# A nanobody against an acidic face of a NUDIX hydrolase

A surface rich in carboxylates poses a chemical problem: its charged groups are well solvated, and a binder that covers them must make up for the water it displaces. The site studied here, on a NUDIX hydrolase from Actinomycetes, was such a surface. It spanned a helix, a loop and neighbouring strands, where glutamates and an aspartate lay among arginines and a few hydrophobic side chains.

Target sequence: MMLHRKTDELTQWEIPGGKLEPGEEPEQTAVRELREEVGVEVDIERRLGEREFFQGDCRMVYTWFLAAITSGRPEPLEPIHDRLSYHHVAEWADMVDQLSPNSRNFISEVSRGGISL

Starting nanobody sequence: QVQLVESGGGLVQAGDSLTLSCAASGRTDELHRVGWFRQHPGKEREFVASIFWRSGSTYYADSVKGRFTISRDDVKNMVYLQMNSLKPEDTAVYYCAAQRIFRLEPKPEYFNYWGQGTQVTVSS

Folding the sequences together gives this model.
Amino acid sequence: MMLHRKTDELTQWEIPGGKLEPGEEPEQTAVRELREEVGVEVDIERRLGEREFFQGDCRMVYTWFLAAITSGRPEPLEPIHDRLSYHHVAEWADMVDQLSPNSRNFISEVSRGGISL
Amino acid sequence: QVQLVESGGGLVQAGDSLTLSCAASGRTDELHRVGWFRQHPGKEREFVASIFWRSGSTYYADSVKGRFTISRDDVKNMVYLQMNSLKPEDTAVYYCAAQRIFRLEPKPEYFNYWGQGTQVTVSS
Repeated sequence: MMLHRKTDELTQWEIPGGKLEPGEEPEQTAVRELREEVGVEVDIERRLGEREFFQGDCRMVYTWFLAAITSGRPEPLEPIHDRLSYHHVAEWADMVDQLSPNSRNFISEVSRGGISL
Repeated sequence: QVQLVESGGGLVQAGDSLTLSCAASGRTDELHRVGWFRQHPGKEREFVASIFWRSGSTYYADSVKGRFTISRDDVKNMVYLQMNSLKPEDTAVYYCAAQRIFRLEPKPEYFNYWGQGTQVTVSS
């Protein structure tokens, strides 16, 4: 599932998520962000992988999780997102130019068998 | 397919220190966190402390903050609970528990694997 970001400066599809708050573990952030952005409760089933990149001297690490919705009906709850959608990995891979950099990396890893869903 | 075995319980006096150990074996690579719970006589299991498996970050129940320390040895797959300044109200059966499917609240029903428990008795 991905969220469609539409702002004056940026339009893209992106995996739900966000930055850690102080004192959070990545699993805790994932649960909180899905609640805030999508309105669902989840089980975090597996850590799927992580990828680092550099922005200047700052090292950024993204962590991906496999999650199952346990309650709630998904909807875009934040103003920056106008819709959400489900597609198979092959369908997202055909839309690569519309994906955020992090989402492209994830779809690439799944497509090449580097991450198993 | 994770097995947990606690050790180190016993009878001590108020003010004493005690260290509990939990040996984890099996498929530990998929765990999200490991923790300690305790059960007072006639009560439900309550959360004591936890450690996140990858990061080593620790969390404590308010009743034990500053007195108890959870830690782990990654090489030996051991988790420790150092208990200082023990009080009679710390008397309980202590359980090691491991979580493979993460849920936010540290409730006993959200932990997938359990040890058999070890008795800690603190006399006045």

All structures and changes in binding were computed, and none was measured experimentally. Residues are numbered sequentially along each chain, without an antibody numbering scheme. Each variant was made from the best design up to that point, called the parent.

## CDR1 and its neighbours across the helix and strand

The first variant carried H32F/I101V. In the nanobody's CDR1, His32 lay against target Glu27 and hydrogen-bonded to it and to the backbone of Ile44, while Ile101 in CDR3 touched target Asp43 and Glu45. Computed binding went up, and this variant became the parent.

Phe32 contacted target Glu27, Ile44, Glu45, Arg46, Arg47 and Phe65. Val101 kept the isoleucine's partners, and binder Arg100 gained a hydrogen bond to the Glu45 backbone. Broad packing by the phenyl ring may have outweighed the lost hydrogen bonds, although the gain could not be assigned to either mutation alone.

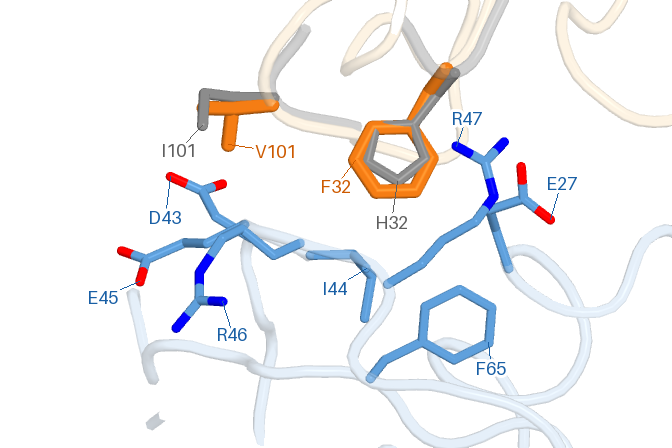
H32F/I101V is shown with target Glu27, Asp43 to Arg47 and Phe65, with old side chains gray, new ones orange and target residues blue. Here and below, any dashes link polar atoms that lie close in one sampled model; a bond that most other predictions lack is treated as absent in the text.

Next, F32S put a small polar side chain in place of the ring that touched target Glu27, Phe65 and the strand from Ile44 to Arg47. By the model, the nanobody became far less likely to bind. No reliable bound arrangement emerged, plausibly because serine could not fill the space between helix and strand.

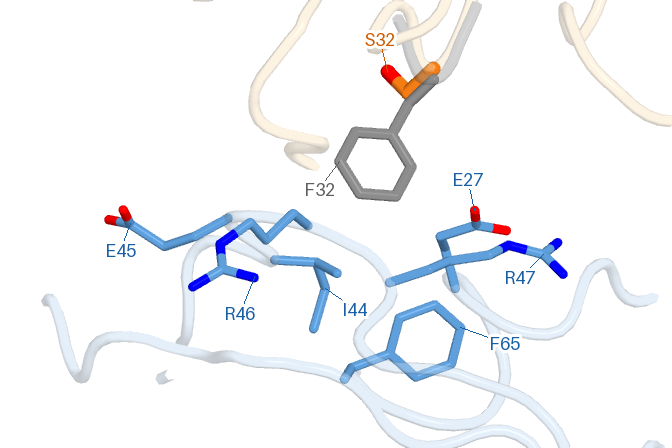
F32S is shown with target Glu27, Ile44 to Arg47 and Phe65.

F32Y/F52I added a hydroxyl to that same ring and replaced Phe52 of CDR2, which rested on target Glu25, Glu27 and Gln28. Computed binding fell sharply, and the complex was too uncertain for its contacts to be read. The hydroxyl may have been hard to accommodate, or branched isoleucine may have covered the target less well than a flat ring.

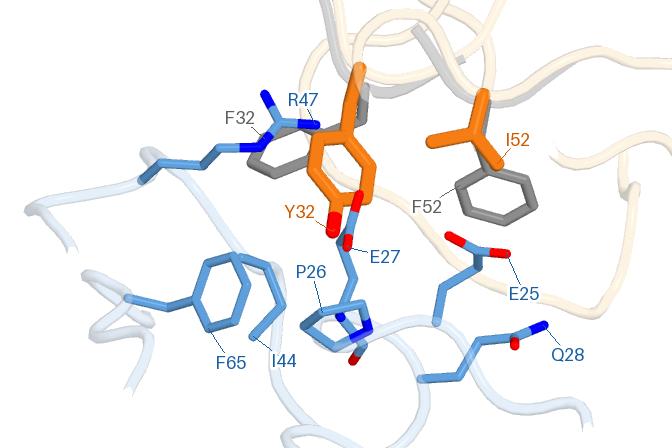
F32Y/F52I is overlaid on the parent's pose, near target Glu25 to Gln28, Ile44, Arg47 and Phe65.

## The polar contacts and the CDR1 patch

In CDR3, R103H/L104H changed two adjacent residues. Arg103 had formed a salt bridge with target Asp43 and touched Thr70, while Leu104 had leaned on target Gln28. This variant was much less likely to bind, according to the model, which could not place it reliably. Histidine is shorter than arginine and mostly neutral, so losing the salt bridge was a reasonable explanation, though the second mutation could also have contributed.

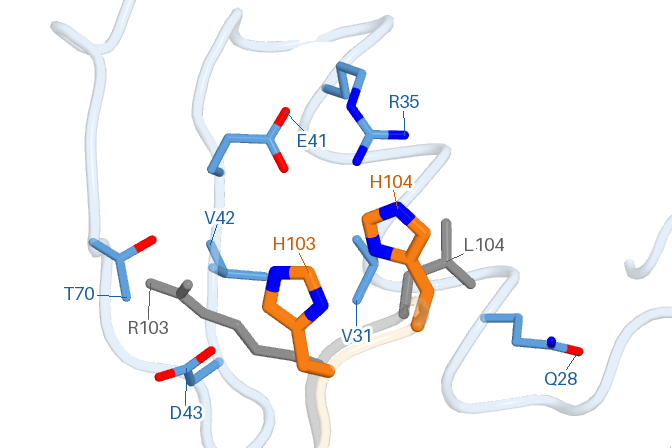
R103H/L104H is shown with target residues including Gln28, Val31, Asp43 and Thr70.

F32L offered an aliphatic side chain to the target patch around Glu27, Ile44 and Phe65 that binder Phe32 occupied. The result was a large drop in computed binding, with no dependable structure of the complex. Hydrophobicity alone was apparently insufficient, which suggested that the ring's reach or flatness mattered.

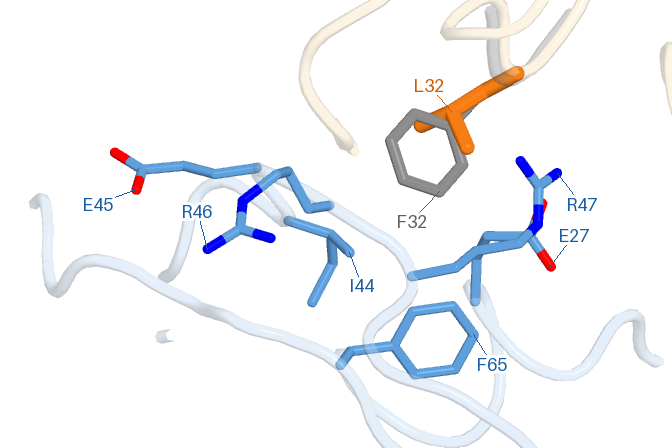
F32L is overlaid on the parent's pose beside target Glu27, Ile44 to Arg47 and Phe65.

S57A/R100L exchanged two polar binder residues for nonpolar ones. Ser57 in CDR2 had hydrogen-bonded to target Glu25, and Arg100 in CDR3 to the backbone of target Glu45. Computed binding went down steeply, and the nanobody's position became uncertain. Neither new side chain could donate a hydrogen bond, which may have left target oxygens unsatisfied, but the two effects could not be separated.

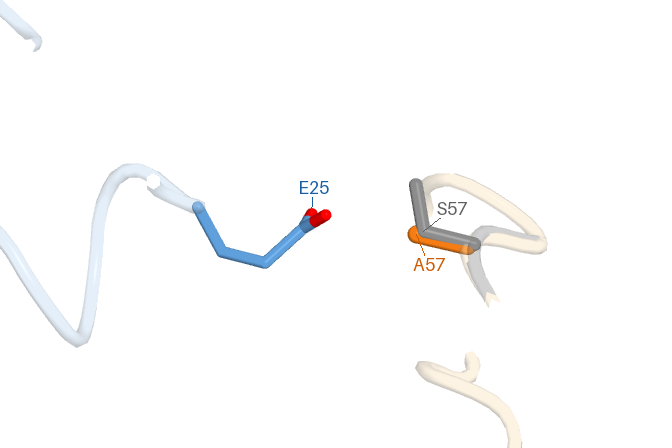
S57A is overlaid on the parent's pose next to target Glu25.

With F32G, the CDR1 side chain that spanned target Glu27, Phe65 and the strand was removed altogether. The model rated binding far less likely and gave no trustworthy placement. Glycine presumably left a gap and may also have loosened the loop.

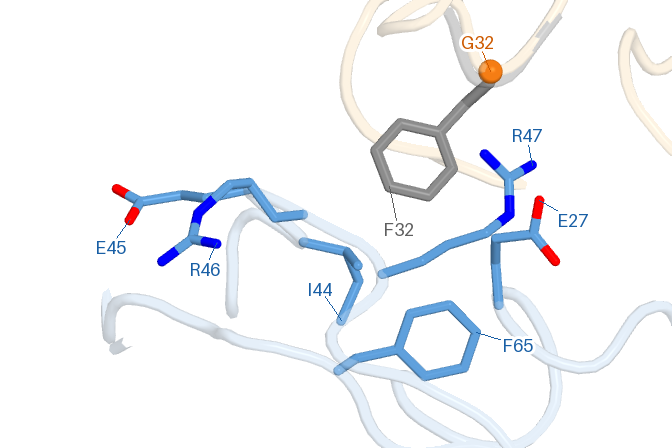
F32G is overlaid on the parent's pose among target Glu27, Ile44 to Arg47 and Phe65.

## Along the target helix and the loop before it

Y59H/L104I altered Tyr59 in CDR2, which hydrogen-bonded to the backbone of target Gly23, and Leu104 in CDR3, which touched target Gln28. Computed binding was essentially unchanged, so the parent was kept.

His59 made no persistent target contact, Ile104 reached both Gln28 and Val31, and binder Val101 lost its contact with Glu45. Either the tyrosine's hydrogen bond contributed little, or the added contact with the helix offset the losses.

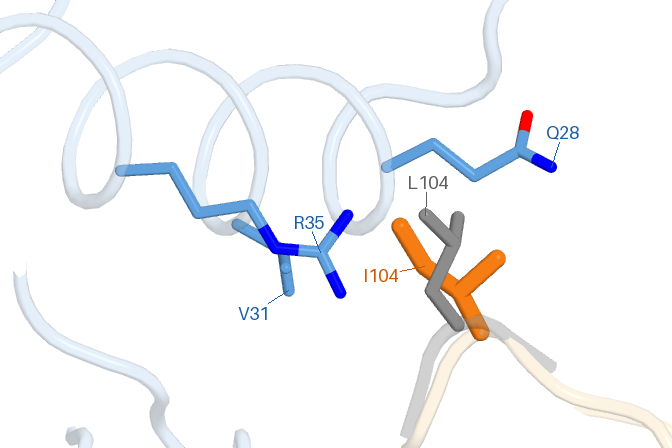
L104I is shown with target Gln28, Val31 and Arg35.

L104P then changed only the leucine that lay against target Gln28. By the model this nanobody was more likely to bind, and it became the parent.

Pro104 touched target Val31 instead of Gln28, and binder Val101 again lost contact with Glu45. Valine offered a nonpolar partner for the proline ring. Proline also restricts its own backbone, so it may have held CDR3 nearer its bound shape.

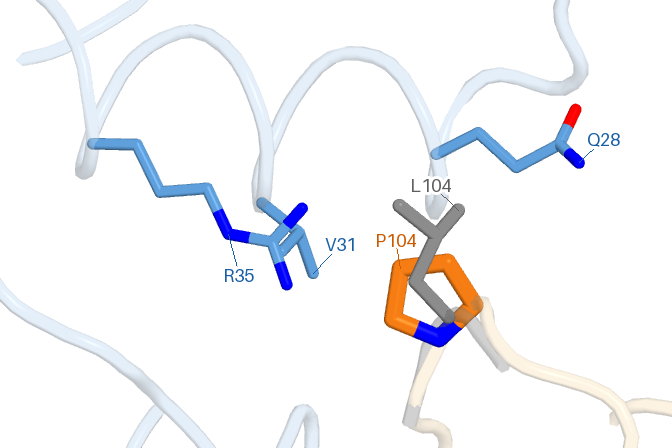
L104P is shown beside target Gln28, Val31 and Arg35.

Two residues along CDR3, P106L replaced a proline that had no lasting contact with the target. Computed binding rose, and the mutation was carried forward.

Leu106 made no lasting contact either. Elsewhere, binder Arg103 gained packing against target Asp43, while binder Tyr59 lost the hydrogen bonds it had made in the parent to Glu25 and the Gly23 backbone. These contacts did not readily explain the gain, though an indirect effect on loop shape was possible.

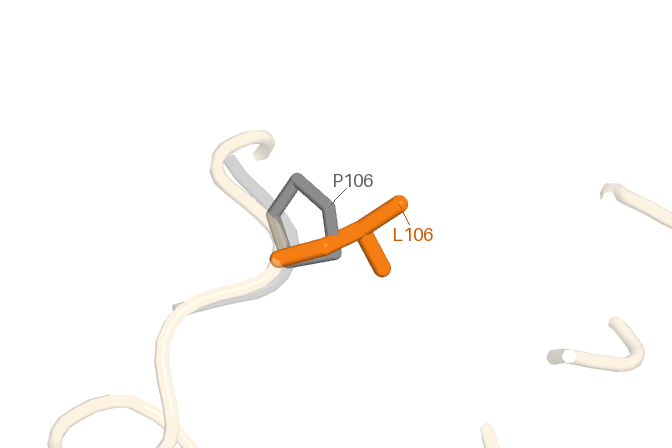
P106L is shown with no target residue near enough to be drawn.

F52L substituted the CDR2 ring that covered target Glu25, Glu27 and Gln28, this time as a single mutation. Computed binding dropped far below the parent's, and no bound geometry could be trusted. A flat aromatic face probably suited the methylene groups of these polar side chains better than a branched leucine did.

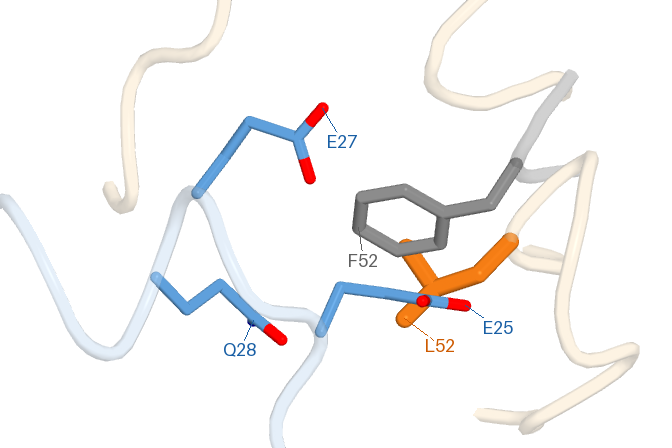
F52L is shown with target Glu25, Glu27 and Gln28.

F102Y added a hydroxyl to Phe102 of CDR3. This residue sat against target Glu27, Gln28, Val31 and Ile44, and its backbone hydrogen-bonded to that of Ile44. The model judged the variant less likely to bind. Tyr102 retained all these interactions, so the contacts did not account for the decline. One possibility was the cost of stripping water from a hydroxyl that gained no partner on the target.

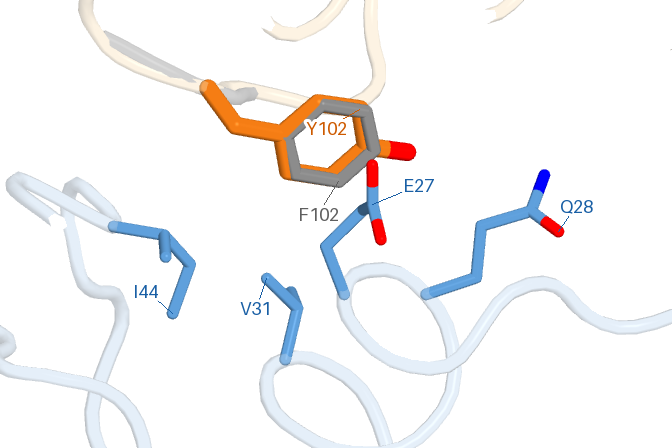
F102Y is shown with target Glu27, Gln28, Val31 and Ile44.

## The target strand and its flanks

S57N/V101E enlarged the binder serine that hydrogen-bonded to target Glu25 and introduced a charge where binder Val101 touched target Asp43. Computed binding fell a long way, leaving no reliable picture of the interface. Repulsion between Glu101 and the nearby Asp43 and Glu45 was a plausible cause, but asparagine might also have fitted poorly beside Glu25.

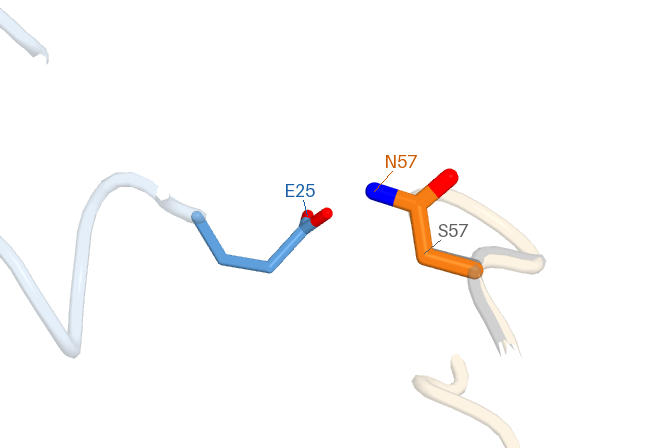
S57N is overlaid on the parent's pose next to target Glu25.

F32K brought a positive charge to the CDR1 position that contacted target Glu27, Ile44 to Arg47 and Phe65. Binding became much less likely in the model, and the nanobody's placement was unresolved. Although glutamates bordered this patch, so did arginines and hydrophobic residues, a mixture probably ill suited to a flexible, charged lysine.

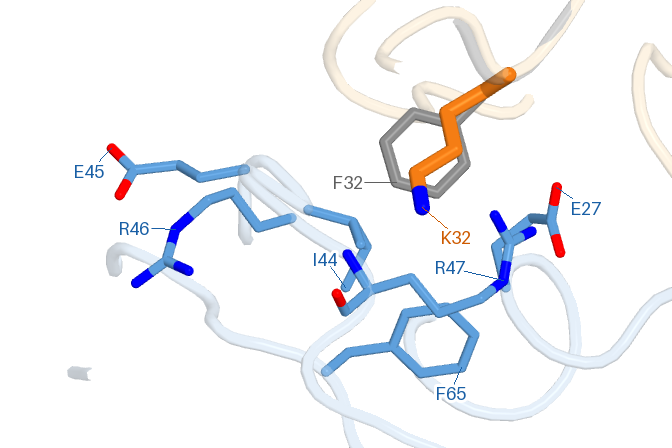
F32K is overlaid on the parent's pose near target Glu27, Ile44 to Arg47 and Phe65.

R54A shortened a CDR2 arginine that lay against target Arg47, with the two positive charges close together. Computed binding stayed about level, and the parent was retained. Ala54 only grazed Arg47, and binder Arg103 lost its packing against Asp43. Relief of charge repulsion may have been cancelled by lost contact, or the position may simply have mattered little.

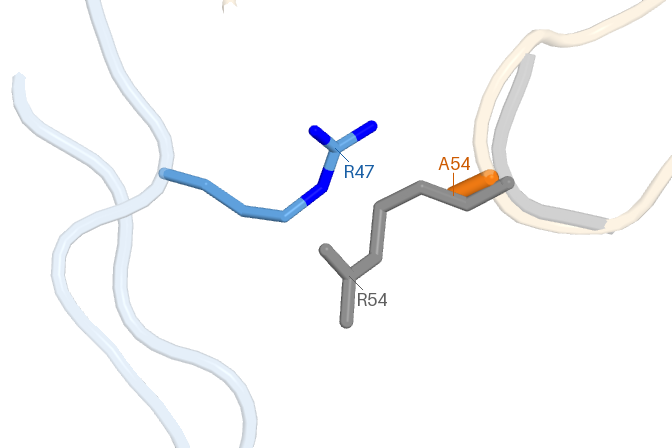
R54A is shown with target Arg47.

F102L placed leucine where the CDR3 ring met target Glu27, Gln28, Val31 and Ile44. A steep fall in computed binding followed, and the model settled on no credible complex. Since tyrosine had cost less, the position seemed to favor an aromatic ring, preferably one without a hydroxyl.

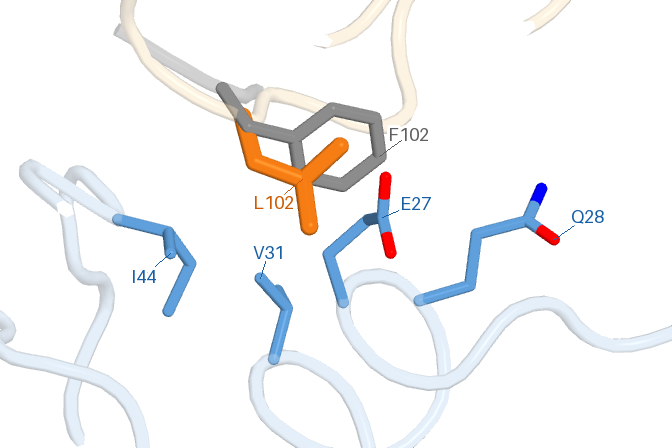
F102L is overlaid on the parent's pose with target Glu27, Gln28, Val31 and Ile44.

F32S was tried again, now in the parent carrying Pro104 and Leu106, where Phe32 still touched target Glu27, Ile44 to Arg47 and Phe65. By the model, the variant was far less likely to bind.

Ser32 made only glancing contact with Glu27. Binder Phe52 also lost its contact with Glu27, while Val101 regained one with Glu45. The CDR3 mutations thus seemed unable to compensate for the missing ring, which may also have helped to seat CDR2.

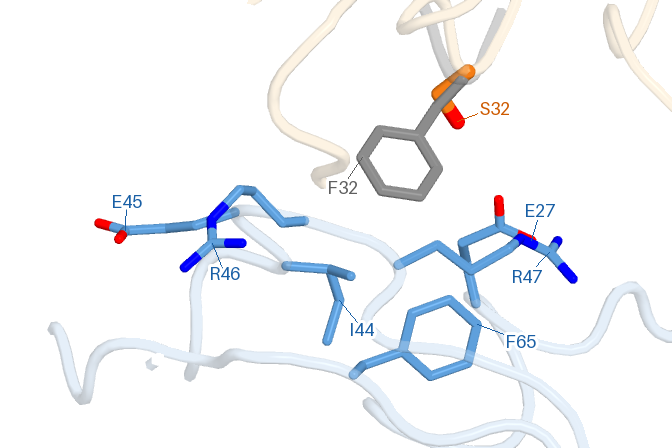
F32S is shown beside target Glu27, Ile44 to Arg47 and Phe65.

## The whole interface

The best design carried H32F/I101V/L104P/P106L. Its computed binding was far above that of the starting nanobody, although its interface was predicted with only moderate confidence.

Final nanobody sequence: QVQLVESGGGLVQAGDSLTLSCAASGRTDELFRVGWFRQHPGKEREFVASIFWRSGSTYYADSVKGRFTISRDDVKNMVYLQMNSLKPEDTAVYYCAAQRVFRPELKPEYFNYWGQGTQVTVSS

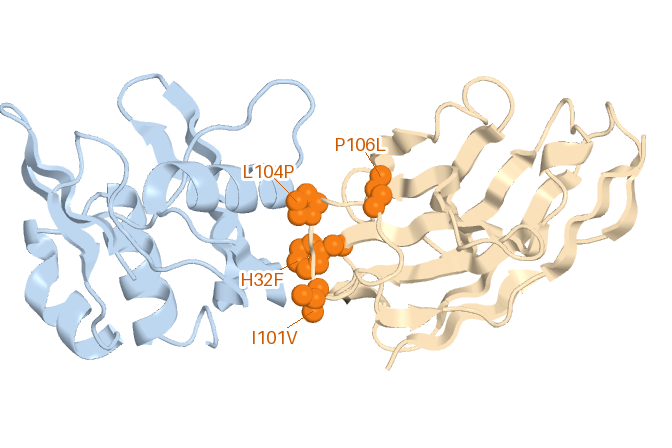
The final complex is shown with the target pale blue, the binder pale orange and the side chains that differ from the start as orange spheres.

The predictions favored phenylalanine at three binder positions: Phe32 between target Glu27, the strand and Phe65; Phe52 over Glu25, Glu27 and Gln28; and Phe102 against the helix and Ile44, with a backbone hydrogen bond to the latter. In CDR3 they also favored proline at 104, beside target Val31, and leucine at 106, for reasons the contacts left unclear.

Polar contacts surrounded these rings. Binder Ser55 and Ser57 hydrogen-bonded to target Glu25, and Arg100 to the Glu45 backbone, while Arg103 and Glu105 formed salt bridges with target Asp43 and Arg35, respectively. The case for keeping these small hydroxyls and charged side chains was less direct, because positions 57, 100 and 103 changed only in double mutants, and 55 and 105 never changed. Binder Arg54 and Tyr59 appeared more tolerant.

By the model, the changes to avoid were leucine in place of any of the three rings, a small or lysine side chain at 32, a hydroxyl on the ring at 102 and, less certainly, an acid at 101. For all the charge on this site, the predictions favored a binder that covered it with well-fitted aromatic rings and met its polar groups around the edge.